# A two-helix minibinder against a PIN family toxin from Cytophagales

The binder covers a mostly helical surface where leucines, phenylalanines and other nonpolar side chains lie among charged and polar ones. This surface belongs to a putative PIN family toxin component of a toxin-antitoxin system from Cytophagales.

Target sequence: MSAKRAILDTNLWISFLISKNTLIETLLSTKKLQLVFSNELLDEFIEVAKRPKLKAYFTSNSVENLLRLFSEYAELIEVTSVINICRDYKDNFLLALAIDSQADFLVTGDNDLLVLKNIRDTEIISFAELIEKLKA

Starting binder, 64 residues: DDLDDADSSSFRRFRRRQSRQWRRLFERLFDFLLDQLGDKLSDEEARKLEEKTEQYLERRLERQ

Predicted starting complex, target first:
């Protein structure tokens, strides 16, 4: 009965602004997946989403859809761990979030994270791998 | 019903603090997204979006 809990990296959250993703919506609506979020992930999302090339994707529909997805499926985790493994600070906050949330998955396209395979009990996987793991 | 003795009120205080933190996070997201829409919404449309969003937030927080 329990959903798997996943951290989506910033680029995946940006993709929901750009277009509807029926695969993730199905996993969420059928209770197979729950999303893990944090203040630091929001900070990164805001920084990326401010880029001028993304301006055209802010419409009433895309904004309302993001607000709905967040309000219905996102869980907030307070991050207190300090991770100093990576040179890139954005990778360190995702790893810290994984540790403090005990999420099942950290979903990313970043090869610098994917090569780690896991951090503690969190598997680091691509979106395609997430879909493959949960469709069964 | 079966309330265990220990920490009903402590658990409720913890959950209320988590709900307030979640609300603050959600309001940051809302403010950012509304700002990115800029002048694309009339004042009335912006007010209606805010009211609908408050309803979603209140329902979520009451159900925790």
């Amino acid at each position: 009965m329990s959903a798997k809990r996943a951290i989506l990296d910033t680029n995946l959250w940006i993709s929901f602004l750009i277009s509807k993703n029926t695969l993730i919506e199905t996993l969420l609506s059928t209770k197979k997946l729950q999303l893990v979020f944090s203040n630091e992930l929001l900070d990164e999302f805001i920084e990326v989403a401010k880029r001028p090339k993304l301006k055209a994707y802010f419409t009433s529909n895309s904004v309302e859809n993001l607000l709905r997805l967040f309000s219905e499926y996102a869980e907030l985790i307070e991050v207190t761990s300090v991770i100093n493994i990576c040179r890139d600070y954005k990778d360190n906050f995702l790893l810290a979030l994984a540790i403090d949330s005990q999420a099942d998955f950290l979903v990313t396209g970043d090869n610098d994270l994917l090569v780690l395979k896991n951090i503690r009990d969190t598997e680091i996987i691509s979106f395609a791998e997430l879909i493959e793991k949960l469709k069964a | 019903d079966d309330l265990d003795d220990a920490d009903s009120s402590s658990f409720r205080r913890f959950r209320r603090r988590q709900s307030r933190q979640w609300r603050r996070l959600f309001e940051r997201l809302f403010d950012f997204l509304l700002d990115q829409l800029g002048d694309k919404l009339s004042d009335e449309e912006a007010r209606k979006l805010e009211e609908k969003t408050e309803q979603y937030l209140e329902r979520r927080l009451e159900r925790q």

The binder's first helix supplies most of the starting interface, and its second helix adds the rest. All structures and outcomes here are computed, and none has been checked by experiment. Each variant is built on the baseline, meaning the best design so far, and compared with it. Changes are always in the binder, and target residues are labelled as such.

1. The change p.Leu37Ile alters a first-helix leucine that rests on target Phe58, Thr59 and Val63. It comes out ahead in the prediction and becomes the baseline. Ile37 touches the same residues, while binder Leu25 loses contact with target Phe37. The branched side chain may fit this spot better, but the contacts do not explain the gain.

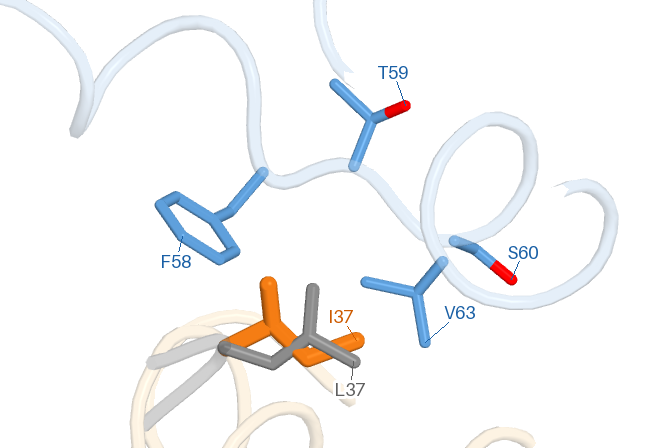
The p.Leu37Ile site, with the old side chain gray, the new one orange, and target Phe58, Thr59, Ser60 and Val63 blue. Only one of the repeated predictions is pictured each time, with dashes for its possible hydrogen bonds; the discussion ignores those that don't recur across predictions.

2. This variant combines p.Leu25Glu, p.Arg28His and p.Arg60Lys. Binder Leu25 lies against target Asn39, Leu42, Phe70 and Leu76. Binder Arg28 hydrogen-bonds to target Asn39 and pairs with target Asp43, while binder Arg60 bonds to the target backbone at Ser71 and Ala74. The prediction puts it far behind. Glu25 loses target Leu42 and Phe70 and sits near the like-charged target Asp43, His28 loses both polar links, and Lys60 keeps only the bond to target Ala74. An acid on a nonpolar patch is a likely cost, though it is not tested alone.

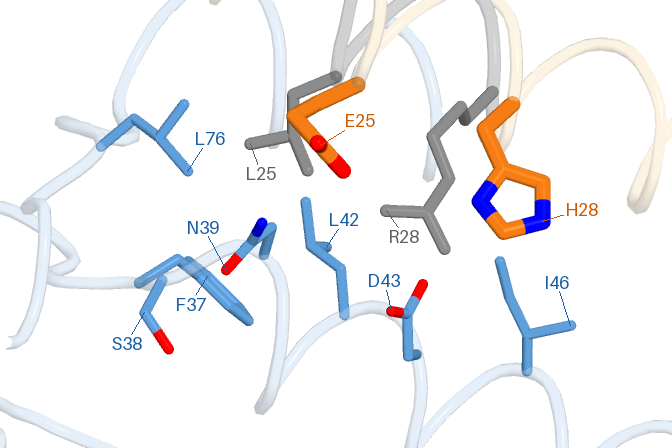
The changes p.Leu25Glu and p.Arg28His beside target Asn39, Leu42, Asp43, Ile46 and Leu76.

3. Next come p.Gln21Phe, p.Phe26Met and p.Leu33Ile. Binder Gln21 grazes target Leu76 and Glu78, binder Phe26 covers target Leu67, Phe70 and Ser71, and binder Leu33 meets target Phe58, Val63, Leu66 and Leu67. The variant comes out far behind. Phe21 gains contacts, but Met26 keeps only target Ser71, and Ile33 loses target Phe58 and Leu66. Thinner packing in the middle of the interface probably outweighs the additions elsewhere.

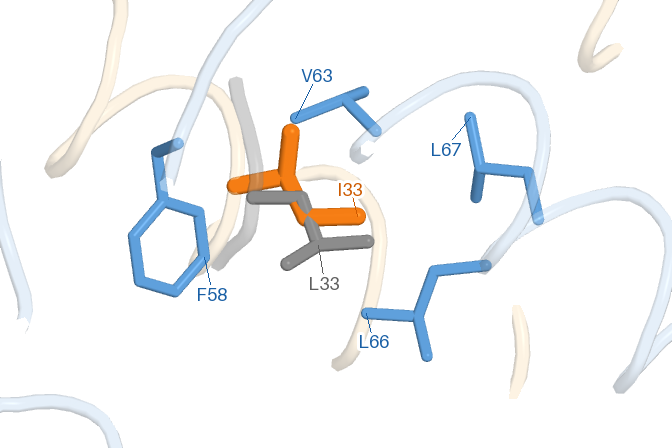
The p.Leu33Ile site among target Phe58, Val63, Leu66 and Leu67.

4. Here p.Leu29Tyr, p.Phe32Tyr and p.Tyr56Trp arrive together. Binder Leu29 touches target Leu42, Phe45, Leu67 and Phe70, and binder Phe32 sits among target Phe45, Ile46, Ala49, Lys50 and Phe58. On the second helix, Tyr56 contacts target Glu64 and Arg68, hydrogen-bonding to the former. This set falls far behind in the prediction, and the binder cannot be placed reliably on the target. Enlarging all three side chains may crowd the interface, but there are no dependable contacts to show it.

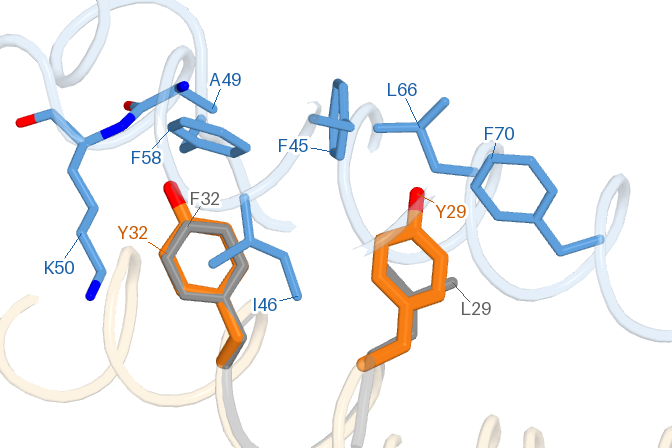
The changes p.Phe32Tyr and p.Leu29Tyr with target Phe45, Ile46, Phe58, Leu66 and Phe70.

5. The pair p.Trp22Phe and p.Tyr56Leu alters both helices. Binder Trp22 lies on target Phe70, Ser71 and Leu76 and bonds to the backbone of target Ala74, while binder Tyr56 meets target Glu64 and Arg68. The pair comes out ahead, and both changes are carried forward. Phe22 retains target Phe70 and Leu76, and Leu56 touches target Leu67 and Arg68. Binder Thr53 also reaches target Leu67, and binder Arg63 bonds to the backbone of target Ser71. Smaller side chains may let the second helix settle closer, offsetting the lost hydrogen bonds.

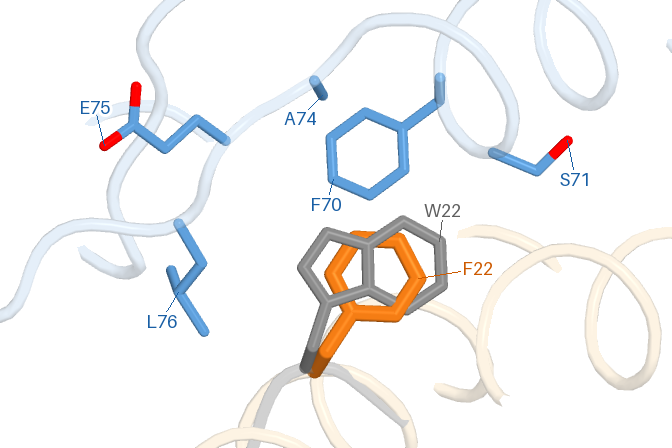
The p.Trp22Phe site beside target Phe70, Ser71, Ala74 and Leu76.

6. With p.Phe26Tyr, a hydroxyl is added to the ring covering target Leu67, Phe70 and Ser71. The prediction is about level, so the baseline stays. Tyr26 keeps those contacts and bonds to the backbone of target Leu67. That bond may only repay the cost of taking the hydroxyl out of water.

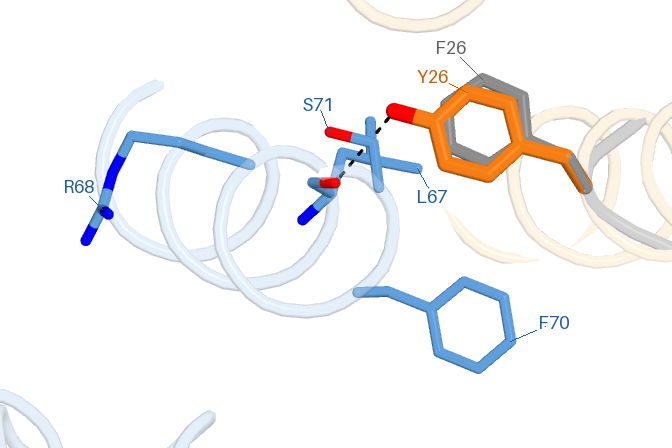
The p.Phe26Tyr site with target Leu67, Arg68, Phe70 and Ser71.

7. This variant carries p.Phe22Leu and p.Lys40Trp. Binder Phe22 touches target Phe70 and Leu76, and binder Lys40 bonds to the backbone of target Phe58. It ends up far behind the baseline. Leu22 reaches only target Leu76, Trp40 finds no lasting partner, and binder Phe26 and Phe30 both lose target Leu67. Either change could be loosening the first helix's fit.

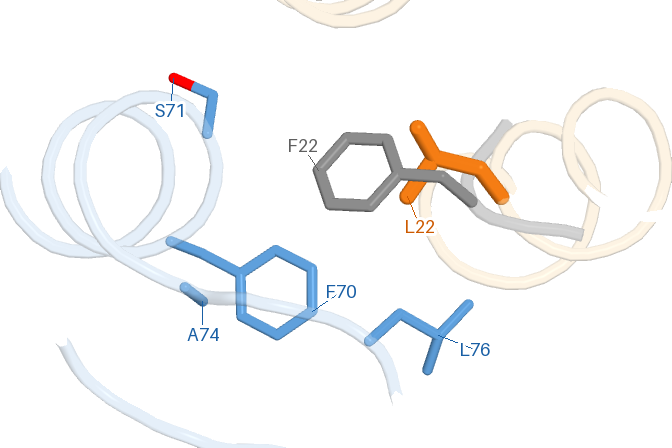
The p.Phe22Leu site near target Phe70, Ser71, Ala74 and Leu76.

8. On its own, p.Leu49Ala shortens a second-helix side chain that leans on target Val63 and Glu64. The variant comes out behind in the prediction. Ala49 has no stable target contact, binder Thr53 loses target Leu67, and binder Phe32 loses target Phe45. The leucine's length probably both covers nonpolar surface and helps seat the binder.

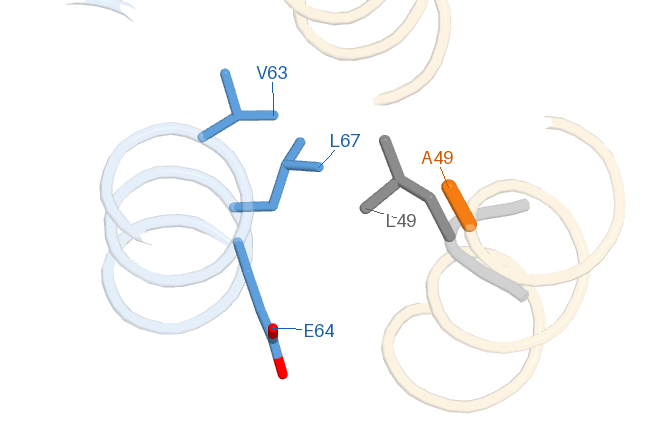
The p.Leu49Ala site opposite target Val63, Glu64 and Leu67.

9. The changes p.Leu25Ile, p.Phe26His and p.Phe32Ala all fall on the first helix. Binder Leu25 and Phe26 share target Phe70, and binder Phe32 fills the site around target Phe45 and Phe58. In the prediction, the combination comes out behind. Ile25 keeps the leucine's partners, but His26 touches only target Phe70 and Ala32 only target Ile46. Losing the two phenyl rings' broad packing is the likely cause, with their shares unresolved.

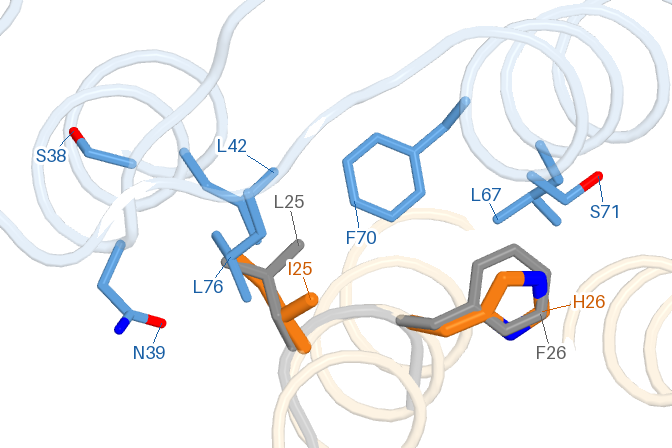
The changes p.Leu25Ile and p.Phe26His with target Asn39, Leu42, Leu67, Phe70 and Leu76.

10. Adjacent positions change in p.Gln21Trp and p.Phe22Arg. The glutamine skims target Leu76 and Glu78, and the phenylalanine rests on target Phe70 and Leu76. The result is far behind the baseline. Trp21 lies along target Leu76, Ile77 and Glu78, but binder Arg22 and Leu25 miss target Phe70, and binder Phe26 and Leu29 lose target Leu67. As in variant 3, a ring at the edge seems unable to make up for central losses.

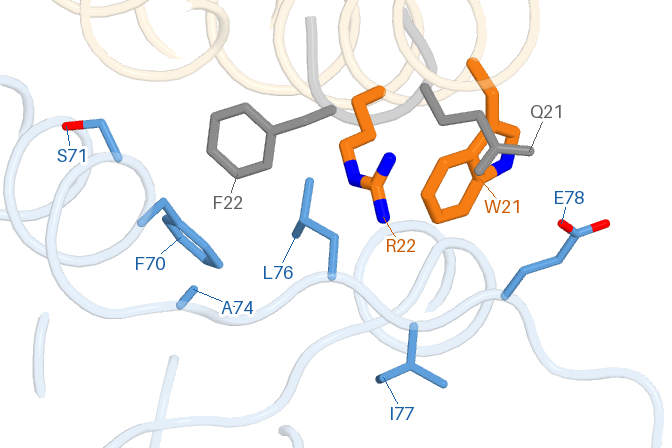
The changes p.Gln21Trp and p.Phe22Arg beside target Phe70, Leu76, Ile77 and Glu78.

11. This variant joins p.Leu25Phe, p.Lys52Tyr and p.Thr53Ala. Binder Leu25 contacts target Asn39, Leu42, Phe70 and Leu76, binder Lys52 forms a salt bridge with target Glu64, and binder Thr53 touches target Leu67. It comes out ahead in the prediction, and all three changes enter the baseline. Phe25 trades target Asn39 for target Phe37, Tyr52 rests on target Glu64 without the charge pairing, and Ala53 only brushes target Leu67. Binder Asp39 gains a salt bridge to target Lys55, while binder Phe22 loses target Phe70 and Leu76. The new ring at 25 may fill that nonpolar patch better, though its effect is not isolated.

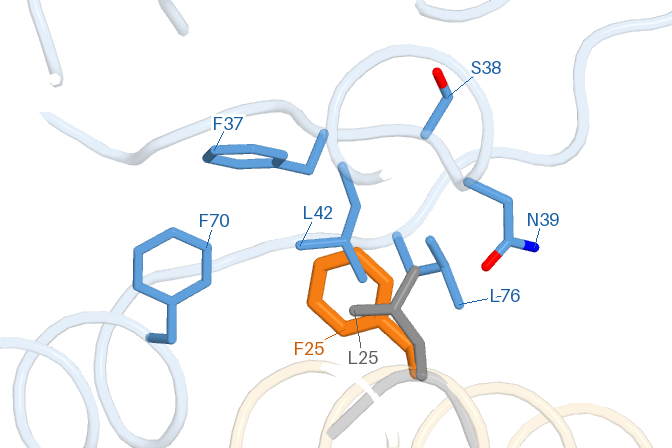
The p.Leu25Phe site among target Phe37, Asn39, Leu42, Phe70 and Leu76.

12. Now p.Leu29Tyr is paired with p.Phe32Met. In this baseline, binder Leu29 touches target Leu42 and Phe70, and binder Phe32 still reaches target Phe45 and Phe58. The prediction places the pair behind. Tyr29 adds target Phe45, Leu66 and Leu67, but Met32 loses target Phe58, and binder Arg28 loses its bond to target Asn39. Burying a hydroxyl or giving up the ring at 32 may cost more than the added contacts return.

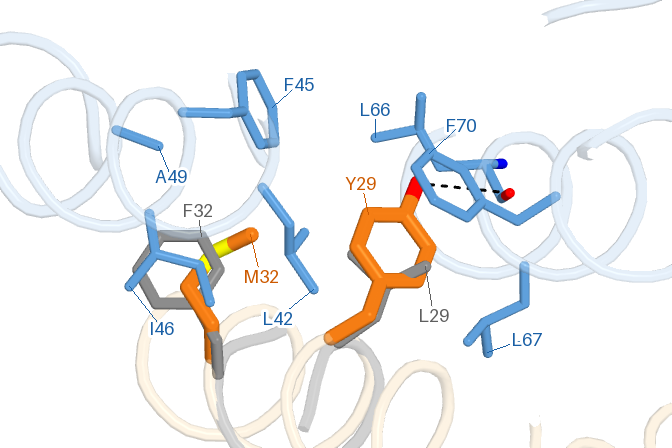
The changes p.Phe32Met and p.Leu29Tyr with target Leu42, Phe45, Ile46, Leu66 and Phe70.

13. The change p.Gln21Asn shortens an amide side chain in glancing contact with target Leu76 and Glu78. It comes out about even and is not kept. Asn21 just grazes target Leu76, which suggests that neither amide contributes much.

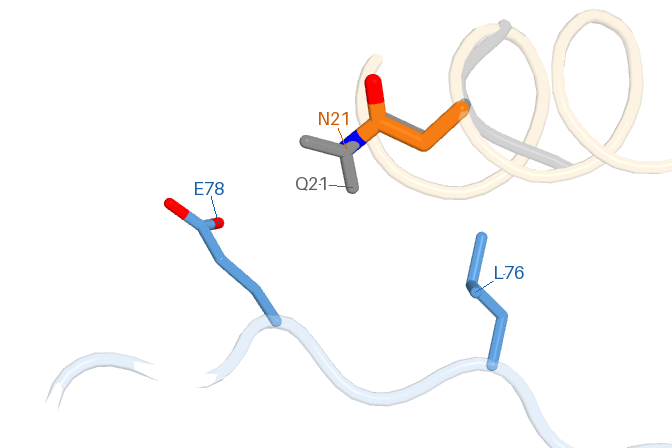
The p.Gln21Asn site near target Leu76 and Glu78.

14. Early in the first helix, p.Ser8Pro replaces a serine with no regular target partner. The prediction hardly moves, and the baseline stands. Pro8 also stays clear of the target. Proline often disrupts helices, but any distortion here is probably too remote from the interface to matter.

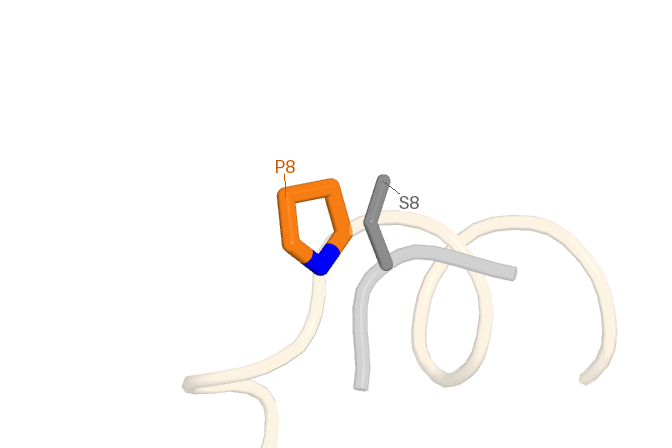
The p.Ser8Pro site, with no target residue near enough to draw.

15. This variant brings together p.Gln21Asn and p.Phe26Tyr. Binder Gln21 skims target Leu76 and Glu78, and binder Phe26 now touches target Leu67 and Ser71. It finishes roughly level, so neither change is kept. Asn21 remains marginal, while Tyr26 adds target Phe70 and again bonds to the backbone of target Leu67. The hydroxyl seems tolerated without offering a net benefit.

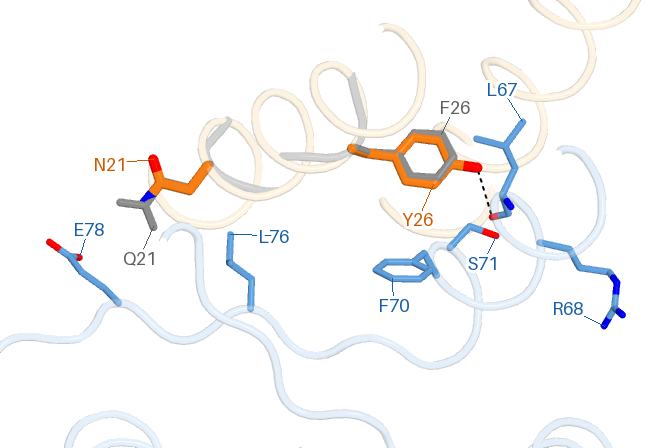
The changes p.Phe26Tyr and p.Gln21Asn with target Leu67, Phe70, Ser71, Leu76 and Glu78.

16. Here p.Phe26Tyr comes with p.Arg28Thr. Binder Phe26 lies on target Leu67 and Ser71, and binder Arg28 engages target Asn39, Leu42 and Asp43. The prediction is essentially a tie, leaving the baseline in place. Tyr26 makes its backbone bond again, while Thr28 keeps only target Leu42. The arginine's polar links may be worth little because water competes for them, or the tyrosine may be compensating.

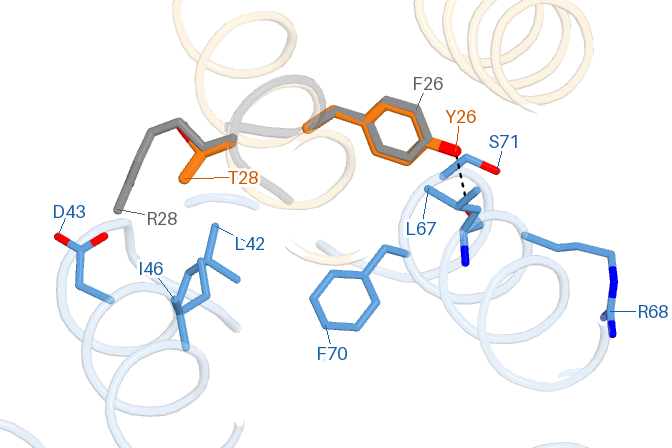
The changes p.Phe26Tyr and p.Arg28Thr beside target Leu42, Asp43, Leu67 and Phe70.

17. In p.Gln21Asn with p.Arg59Ala, the glutamine beside target Leu76 and Glu78 changes along with a second-helix arginine that has no consistent target contact. The variant comes out about level and is not adopted. Neither new side chain gains a partner, so the interface probably changes very little.

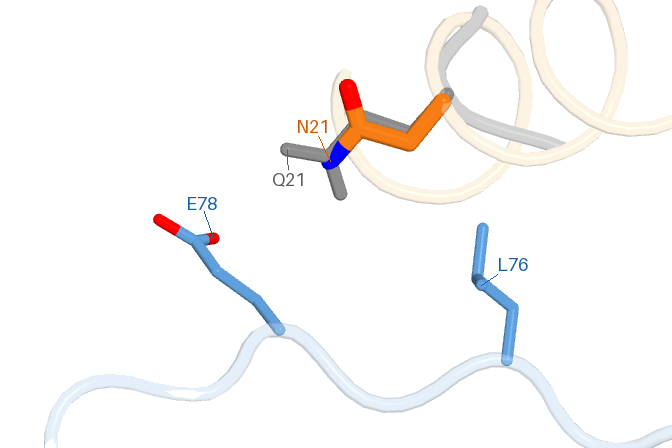
The p.Gln21Asn site alongside target Leu76 and Glu78.

18. This variant combines p.Arg28Gln, p.Phe32Leu and p.Arg60Tyr. Binder Arg28 links to target Asn39 and Asp43, binder Phe32 occupies the site around target Phe45 and Phe58, and binder Arg60 bonds to the target backbone at Ser71 and Ala74. It comes out far behind in the prediction. Gln28 and Tyr60 make only faint contact, Leu32 misses both target phenylalanines, and binder Phe25 loses target Phe37 and Leu76. Since variant 16 tolerates losing the arginine at 28, positions 32 and 60 are the likelier causes.

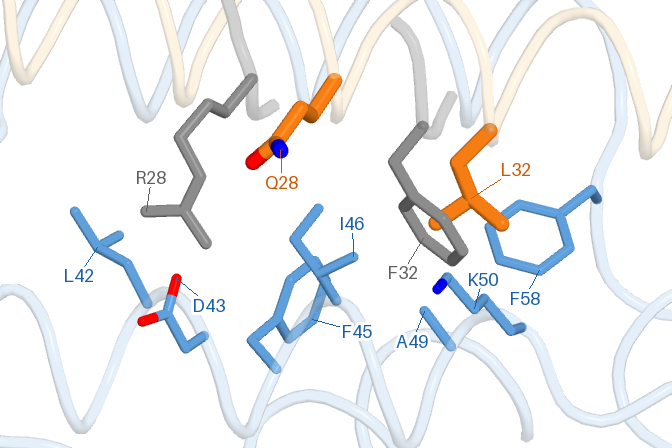
The changes p.Phe32Leu and p.Arg28Gln with target Asp43, Phe45, Ile46, Lys50 and Phe58.

The best design overall is variant 11, which carries p.Trp22Phe, p.Leu25Phe, p.Leu37Ile, p.Lys52Tyr, p.Thr53Ala and p.Tyr56Leu. It comes out far ahead of the start in the prediction, with a confidently modelled interface.

Final binder: DDLDDADSSSFRRFRRRQSRQFRRFFERLFDFLLDQIGDKLSDEEARKLEEYAEQLLERRLERQ

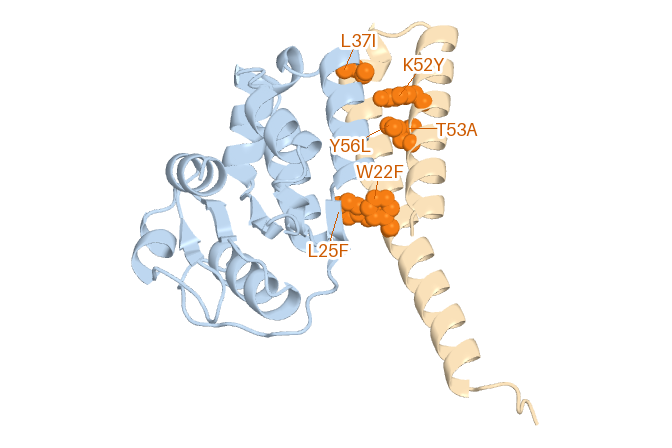
The final complex, with the target pale blue, the binder pale orange, and side chains that differ from the start as orange spheres.

Against this target, the predictions favor a continuous nonpolar face on the binder's first helix. It places Phe25 on target Phe37, Leu42, Phe70 and Leu76, phenylalanine or tyrosine at 26 on target Leu67 and Ser71, and Leu29 on target Leu42 and Phe70. Further along, binder Phe32 reaches both target Phe45 and Phe58, which alanine, methionine and leucine do not, and binder Leu33 and Ile37 cover target Phe58 and Val63.

On the binder's second helix, the predictions favor leucines at 49 and 56, against target Val63 and Leu67 respectively, and arginines at 60 and 63 that bond to the target backbone around Ser71. Binder positions 8 and 59 accept the changes tried, as does 21 with asparagine and, alongside Tyr26, 28 with threonine.

The predictions disfavor shortening binder Leu49, placing charge at 22 or 25, removing the six-membered rings at 22, 26 or 32, and enlarging 29, 32 and 56 together. All but the first of these rest on combined changes, so they are less certain for any single position. Extra edge contacts or an added hydrogen bond do not reliably improve predicted binding, and preserving the central packing appears to matter more.